Researcher: The target is the PD-(D/E)XK endonuclease-like domain-containing protein from Coraliomargarita sinensis.

Target sequence: MYAFMNVTAAAKLLSEQADLDLQWPETLPQAIYAINVPDVPSGDPLELGEDFHACLEAHLGGRWVSKDHYYSCSAVAEILRDLGLETKNFSTEVPVKRGHLVGKADIVAQDTEKKPWVVEIKTTQGRYALAPSTAEFCQLALYAGLMDKPDANLACIRINFKIGKVSVFIAQEKTAVLKIMNSVTPNFIEAA

Starting minibinder sequence: MDSEEQIGDLTVERKGGILVVRKPNGISIILSKRFTEDDYEFFVEGFEYVLENTPFKSEEAKERAEQAYDLLKIAYKILKESQ

Predicted starting complex, target first:
Amino acid sequence: MYAFMNVTAAAKLLSEQADLDLQWPETLPQAIYAINVPDVPSGDPLELGEDFHACLEAHLGGRWVSKDHYYSCSAVAEILRDLGLETKNFSTEVPVKRGHLVGKADIVAQDTEKKPWVVEIKTTQGRYALAPSTAEFCQLALYAGLMDKPDANLACIRINFKIGKVSVFIAQEKTAVLKIMNSVTPNFIEAA
Amino acid sequence: MDSEEQIGDLTVERKGGILVVRKPNGISIILSKRFTEDDYEFFVEGFEYVLENTPFKSEEAKERAEQAYDLLKIAYKILKESQ
Repeated sequence: MYAFMNVTAAAKLLSEQADLDLQWPETLPQAIYAINVPDVPSGDPLELGEDFHACLEAHLGGRWVSKDHYYSCSAVAEILRDLGLETKNFSTEVPVKRGHLVGKADIVAQDTEKKPWVVEIKTTQGRYALAPSTAEFCQLALYAGLMDKPDANLACIRINFKIGKVSVFIAQEKTAVLKIMNSVTPNFIEAA
Repeated sequence: MDSEEQIGDLTVERKGGILVVRKPNGISIILSKRFTEDDYEFFVEGFEYVLENTPFKSEEAKERAEQAYDLLKIAYKILKESQ
């Protein structure tokens, strides 16, 4: 074995392949809502995102979080609760390794009706409330497929550090998950 | 308090802290009960930007986006009248 590919990188490559036909908005959105959060930090987007993910994992695990991210983490926890995803029924930072693909899903869960969920947390400083990019959607779908949950609800929770909002977009796209898995299986999973 | 009702052809479901408004064709909008007018303006601006600037690859894709935008407006009206 000479190389593994990160799921995020694979998702970007898949999003650029026109024959997969996975472009937004054909995947909708199916759900939109937001929560205003006070006291959002400013700074380097990459550093803010990395700090937020660490703080969120701590918060959902009942540990101390930085004051800079407390309200944003609380908003994410509130969204998860509103969707029926209780902390005892979800895992964070879930390692996924299959064939040559390696990644870590932000949140994997079940709701009260036993429906599987894959949730990714994205940070942004953009002005508009945009639906997930094709690459962001592909990442969610790829995790669902790699974990053999093609029926999962796919959610993108977006933390906007410029305007102080936490929003969520939800989709369910079994056909897209299966297309993605057909595309990656020969080259990344079954290759010897 | 969980409830479900029909308003025209729309299914309106209230559970926990959310309102779900669903069309017969499966397009739906979910709003937090704490969704504000400021949130509404934020999402409306986003939808309008997407509808004006997206090179939709099919007429069906554009129609689904337009239906979602229209449903957001209806869902917000329902939310306001419920409160």

Modeller: All structures here are computed rather than measured, as is every judgement that a change strengthens, weakens or preserves binding.

Researcher: Would the L31Q variant bind the target less well than the starting design?

Modeller: No, it is predicted to bind about as well. Leu31, in the binder's fourth strand, only grazes the target's Ile32 and Tyr33, and glutamine still brushes Ile32. Such a marginal contact apparently tolerates a polar side chain. The starting design remains the parent.

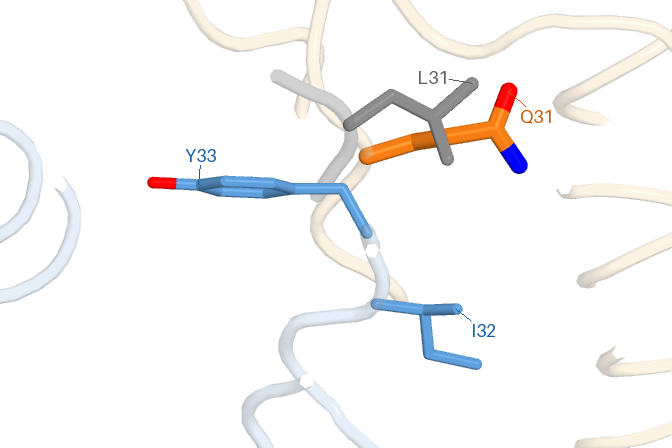
L31Q beside the target's Ile32 and Tyr33, with the old side chain gray, the new one orange and target residues blue. Dashes in these pictures mark polar contacts in a single prediction; the description keeps to bonds found in a majority of the models.

Researcher: Would one anticipate weaker binding from F42W?

Modeller: No, one would anticipate much better binding. Phe42, in the binder's first helix, rests against the target's Tyr128, Ala129, Ile163 and Lys165. Tryptophan keeps these contacts, reaches the target's Ser167 and hydrogen-bonds to the backbone of its Arg127. The larger ring probably fills the site better while offering an NH donor that phenylalanine lacks. This variant becomes the parent.

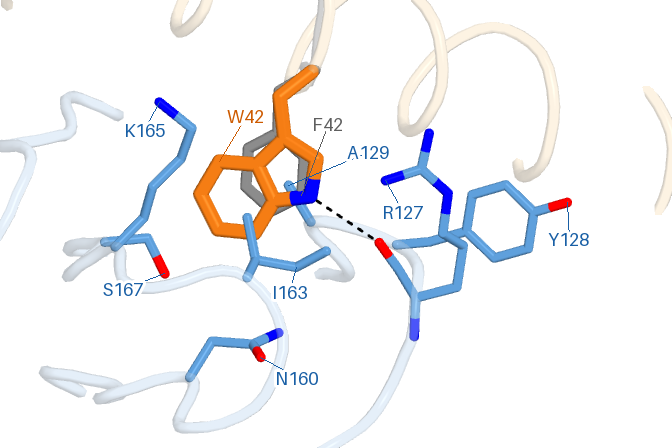
F42W among the target's Arg127, Tyr128, Ala129, Ile163, Lys165 and Ser167.

Researcher: Is the variant with D38E and E45W worth pursuing for binding?

Modeller: No, it is predicted to bind far worse. In the parent's first helix, Asp38 forms a salt bridge with the target's Lys165, while Glu45 pairs with the target's Arg127 and lies against its Tyr128. Tryptophan cannot supply that charge, and glutamate lengthens the reach at position 38. The variant has no reliable placement on the target, so I cannot say which replacement is responsible.

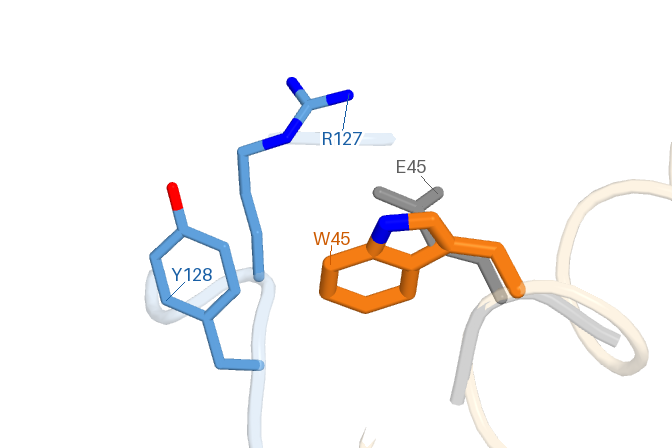
E45W near the target's Arg127 and Tyr128.

Researcher: In what direction, if any, would D39R move binding?

Modeller: Steeply downward, by prediction. The binder's Asp39, also in the first helix, touches the target's Ala34 and pairs with its Lys165. Arginine would put a long, positive side chain beside that lysine. Repulsion or crowding is plausible, though no dependable bound arrangement emerges to show either.

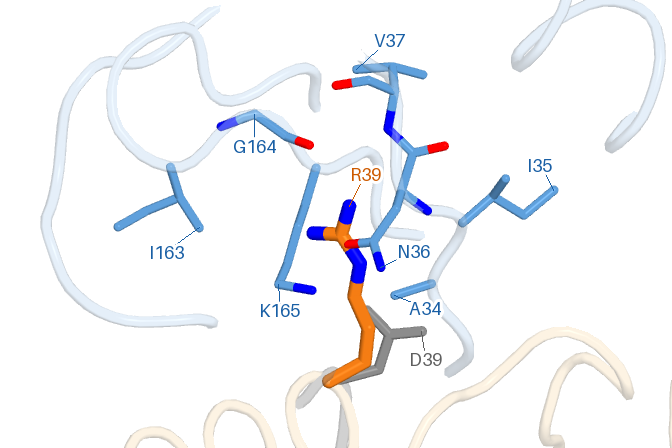
D39R laid onto the earlier design's pose, near the target's Ala34, Asn36 and Lys165.

Researcher: Would S28D with R64Q bind less well than the parent?

Modeller: Yes, less well in the prediction. Ser28, in the binder's fourth strand, hydrogen-bonds to the backbone of the target's Gln30, whereas aspartate merely rests against that residue. In the binder's second helix, Arg64 has no lasting partner, and glutamine gains a hydrogen bond to the target's Gln23 and contact with its Thr27. The lost strand bonding may outweigh those gains, but neither replacement is isolated.

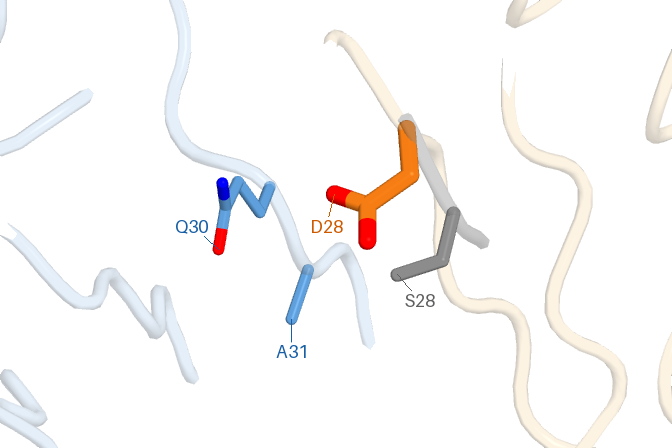
S28D beside the target's Gln30 and Ala31.

Researcher: Would one expect E45V with A61M to weaken binding?

Modeller: Yes, weaker binding is expected. Valine at binder position 45 still touches the target's Tyr128 but gives up the salt bridge to its Arg127. In the second helix, Ala61 skims the target's Glu26, while methionine meets its Gln23 instead. Losing the charge pair is a likely cost, although methionine could contribute.

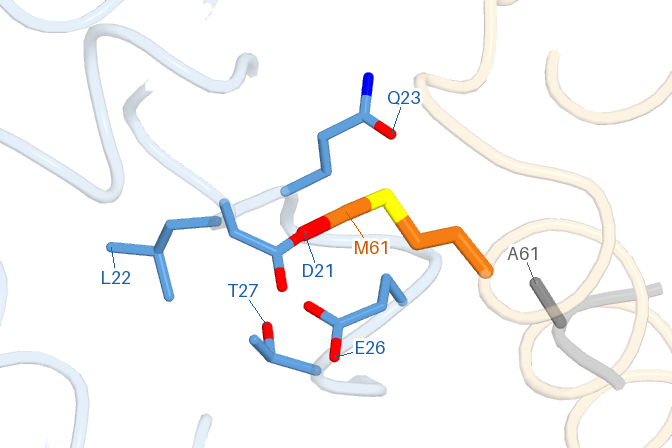
A61M near the target's Gln23, Glu26 and Thr27.

Researcher: Is the variant combining S32P and G46S worth pursuing?

Modeller: Yes, it is predicted to bind far better, and it becomes the parent. Proline in the binder's fourth strand lies against the target's Tyr33, as serine did. In the first helix, Gly46 hardly reaches the target's Tyr128 and Ala129, but serine packs against both and hydrogen-bonds to the Ala129 backbone. The binder also shifts, bringing its Trp42 onto the target's Ile32. Serine may fill a small gap and proline may stiffen the strand, but the credit belongs to the pair.

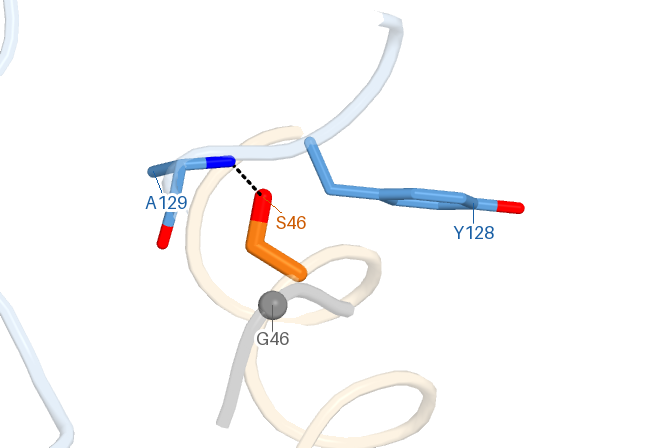
G46S beside the target's Tyr128 and Ala129.

Researcher: Which way, if any, would F35D with F43I move binding?

Modeller: Sharply downward, in the prediction. The binder's Phe35, in the loop before the first helix, touches the target's Ile32, and aspartate loses that contact. Phe43, within the helix, covers the target's Pro29 and Ile32, while isoleucine retains only Ile32. Removing both rings probably leaves this hydrophobic patch poorly covered.

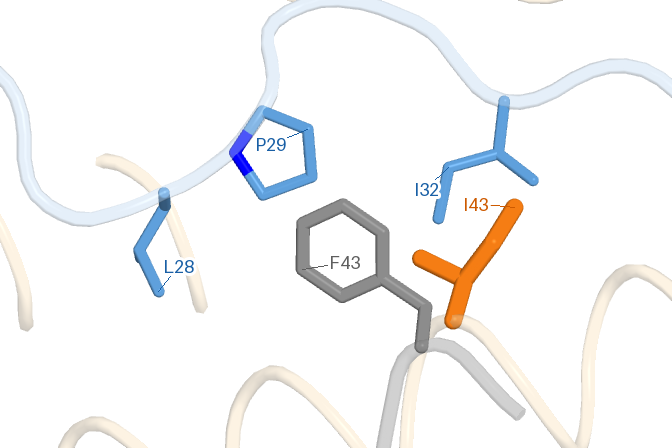
F43I near the target's Leu28, Pro29 and Ile32.

Researcher: Would the D39N variant bind less well than the parent?

Modeller: No, about as well by prediction, so the parent stays. The binder loses this position's salt bridge to the target's Lys165, but asparagine touches the target's Ala34 and hydrogen-bonds to its Asn36. A negative charge thus seems dispensable here, suggesting that arginine's trouble comes from its bulk or positive charge.

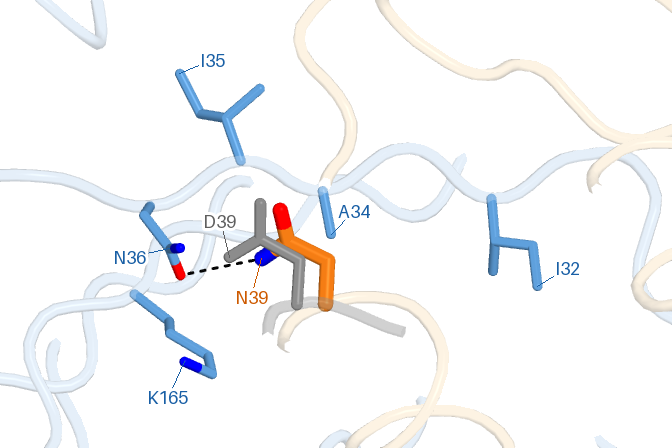
D39N among the target's Ala34, Asn36 and Lys165.

Researcher: Would one anticipate weaker binding from D38E, D39P, E45L and A68E together?

Modeller: Yes, much weaker binding is anticipated, with no trustworthy pose. In the parent, Asp38 and Asp39 pair with the target's Lys165, Glu45 pairs with its Arg127, and Ala68 in the second helix touches its Leu28. The replacements alter all those charge pairs, put proline in a helix and bring a charge toward a leucine. Any of these could matter.

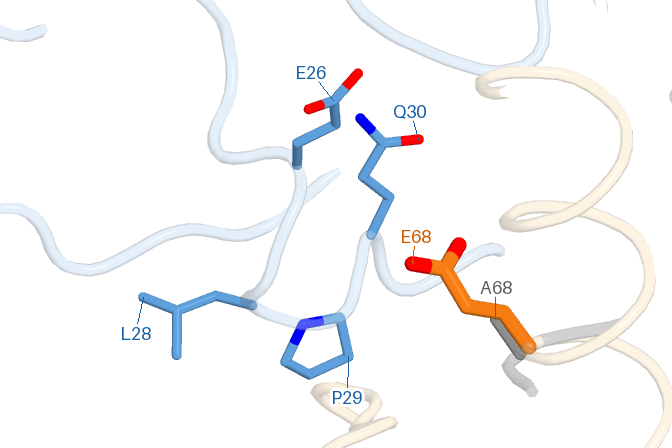
A68E near the target's Glu26, Leu28, Pro29 and Gln30.

Researcher: Is the variant with I29T, P32V, Y49M and R64K worth pursuing?

Modeller: No, its predicted binding is far worse. On the binder's strand, threonine at 29 is as peripheral as isoleucine, and valine at 32 keeps proline's contact with the target's Tyr33. Lysine at 64 preserves the salt bridge that arginine now makes with the target's Glu26. In the first helix, Tyr49 spans the target's Tyr128 and Leu130, but methionine holds only Tyr128. The binder also shifts, taking its Trp42 off the target's Ile32. These losses may contribute, though none clearly explains so large a drop.

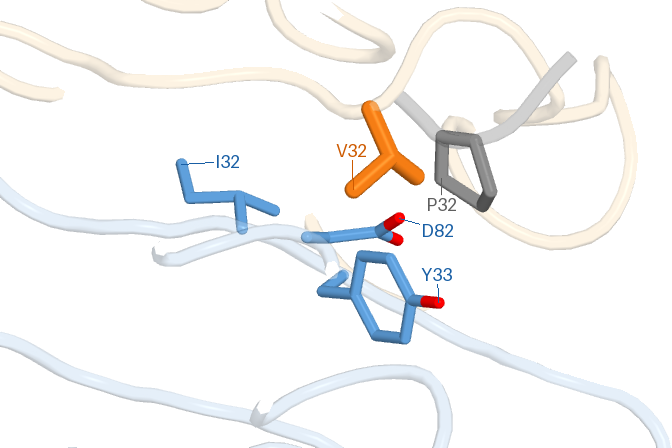
P32V near the target's Ile32, Tyr33 and Asp82.

Researcher: In what direction, if any, would I18K with D38F move binding?

Modeller: Far downward, as modelled. Ile18, in the binder's third strand, touches the target's Asp82, and lysine does so too without forming a salt bridge. Phenylalanine at binder position 38 leans on the target's Lys165 but cannot pair with its charge as aspartate does. That loss and an accompanying shift of the binder are plausible causes.

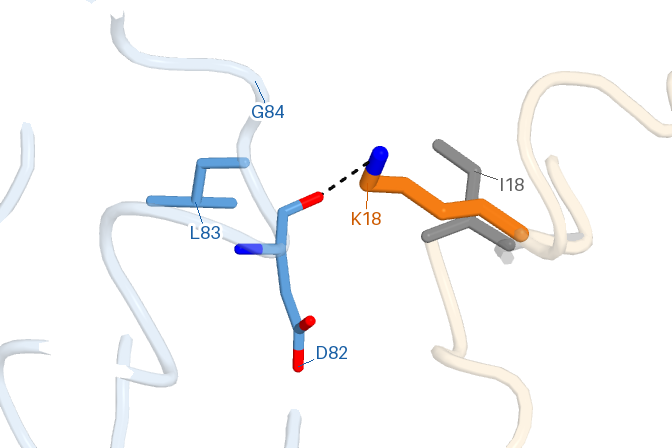
I18K near the target's Asp82 and Leu83, with the old binder laid onto the new pose.

Researcher: Would a variant with P32S, W42F, Y49D and Y69F bind less well than the parent?

Modeller: Yes, it is predicted to bind much less well and finds no convincing position. The binder's Pro32, which meets the target's Tyr33, reverts to serine. Reverting Trp42 removes the donor to the target's Arg127 backbone, and Y49D puts a charge where a ring covered the target's Tyr128 and Leu130. The binder's Tyr69, in the second helix, scarcely touches the target's Leu28. The earlier F42W result makes its reversal a suspect, though perhaps not the only one.

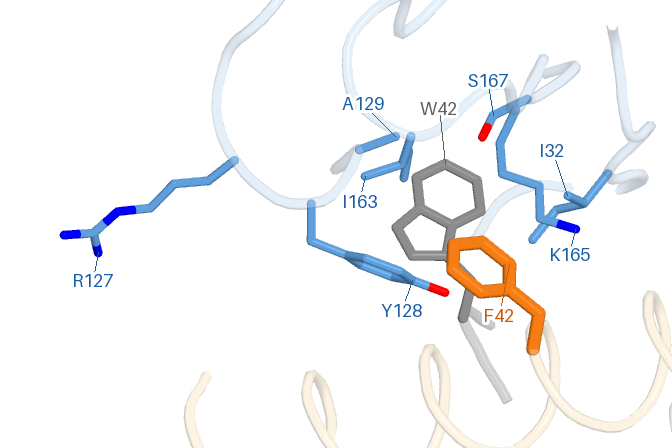
W42F among the target's Ile32, Arg127, Tyr128, Ala129, Ile163 and Lys165.

Researcher: Would one expect S28A, D39N, V50M and R64A together to weaken binding?

Modeller: No, one would expect better binding, and this variant becomes the parent. In the binder's first helix, Val50 touches the target's Thr27, whereas methionine reaches its Leu130 and Ala131. Alanine at 28 forms a backbone hydrogen bond with the target's Gln30, which serine only brushed in the outgoing parent. Asparagine at 39 again trades the target's Lys165 for its Asn36, and alanine at 64 exchanges the salt bridge with the target's Glu26 for contact with its Pro25. The pose shifts as well. Added hydrophobic packing may explain the gain, but only D39N has been seen alone, with no predicted benefit.

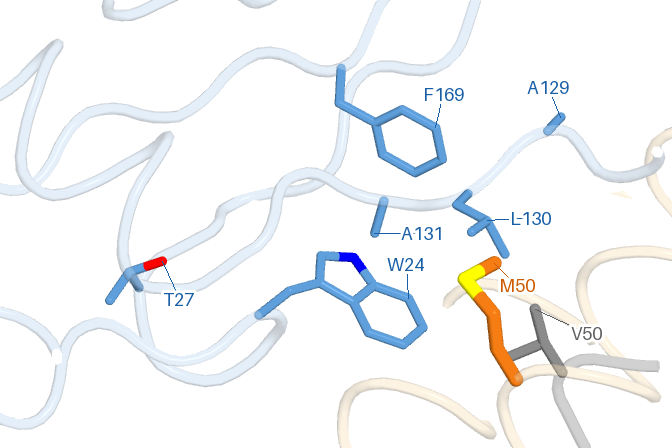
V50M among the target's Trp24, Thr27, Leu130 and Ala131.

Researcher: Is R34K worth pursuing?

Modeller: Not for binding, which is predicted to stay about the same. The binder's loop residue Arg34 pairs with the target's Glu78 and Asp82, hydrogen-bonds to its Tyr33 and touches its Ile35. Lysine keeps only the Glu78 and Ile35 contacts, which apparently suffice. The parent keeps arginine.

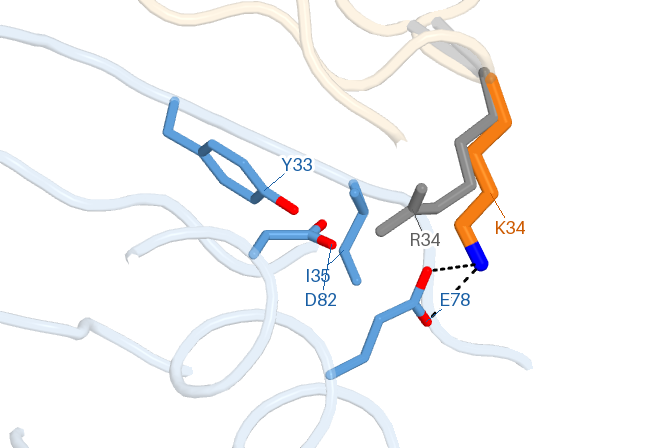
R34K near the target's Tyr33, Ile35, Glu78 and Asp82.

Researcher: Which way, if any, would K23F move binding?

Modeller: Strongly downward, according to the prediction. Neither lysine nor phenylalanine at this position in the binder's third strand makes a lasting target contact, so direct contacts do not explain it. Elsewhere, the binder's Met50 leaves the target's Leu130 and Ala131, suggesting an indirect effect on how the binder sits.

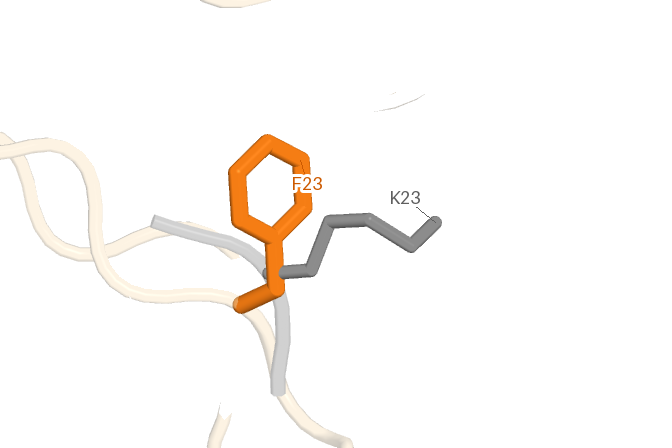
K23F, with no target residue close enough to be drawn.

Researcher: Would D38L with A61I bind less well than the parent?

Modeller: Yes, less well by prediction. Leucine at binder position 38 loses the salt bridge to the target's Lys165 and finds no other partner. Isoleucine at 61 keeps alanine's contact with the target's Glu26 and adds its Gln23, but the binder's Ala64 comes off the target's Pro25. The missing charge, the added bulk or both could be responsible.

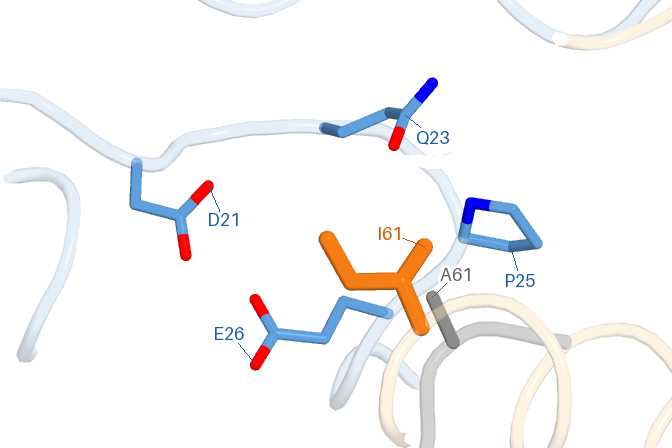
A61I near the target's Gln23, Pro25 and Glu26.

Researcher: Would one anticipate weaker binding from R34A, F43I, F47M and F56M together?

Modeller: Yes, weaker binding is anticipated. Alanine loses all the contacts of the binder's Arg34. Phe43 now spans the target's Ile32, Tyr33, Ala34, Ala129 and Phe169, while isoleucine keeps only Ile32 and Ala34. Methionine in place of the nearby Phe47 holds the target's Ile32 but loses its Trp24. At loop position 56, methionine preserves the contact with the target's Pro25. Thinner packing and lost salt bridges probably share the cost.

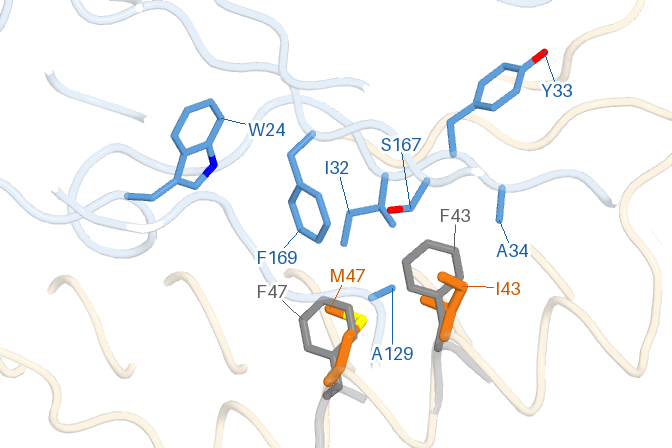
F43I and F47M near the target's Trp24, Ile32, Tyr33, Ala34, Ala129 and Phe169.

Researcher: Which design comes out best overall?

Modeller: The one carrying S28A, S32P, D39N, F42W, G46S, V50M and R64A. It is predicted to bind far better than the starting design, and its modelled interface is confident.

Final sequence: MDSEEQIGDLTVERKGGILVVRKPNGIAIILPKRFTEDNYEWFVESFEYMLENTPFKSEEAKEAAEQAYDLLKIAYKILKESQ

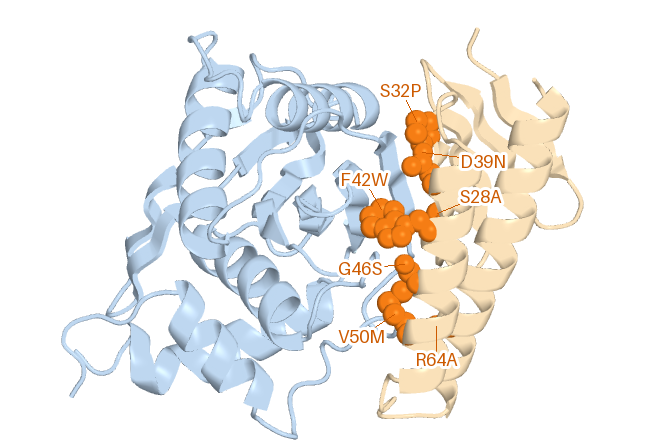
The whole final complex, with the target pale blue, the binder pale orange and side chains that differ from the start as orange spheres.

Researcher: What does this target want from a binder?

Modeller: The predictions favor a largely hydrophobic helix face against the target's Ile32 and its loop from Arg127 to Ala131. Tryptophan at binder position 42 has the clearest support, combining broad packing with a backbone hydrogen bond. Aromatic rings at 43, 47 and 49, a small hydrogen-bonding serine at 46 and methionine at 50 complete that face, though their evidence comes from combined replacements. Alongside it, the binder's Ala28 and Ile30 pair through their backbones with the target's Gln30 and Ile32, and Pro32 rests on the target's Tyr33.

Around that core, the predictions favor aspartate at binder position 38 for the target's Lys165 and glutamate at 45 for its Arg127, although neither is changed alone. Position 34 accepts arginine or lysine opposite the target's Glu78, and position 39 accepts aspartate or asparagine. The predictions argue against arginine at 39 and phenylalanine at 23 and, less directly, against enlarging Ala61, stripping the interface's aromatic rings or putting hydrophobic side chains in place of the acids at 38 and 45.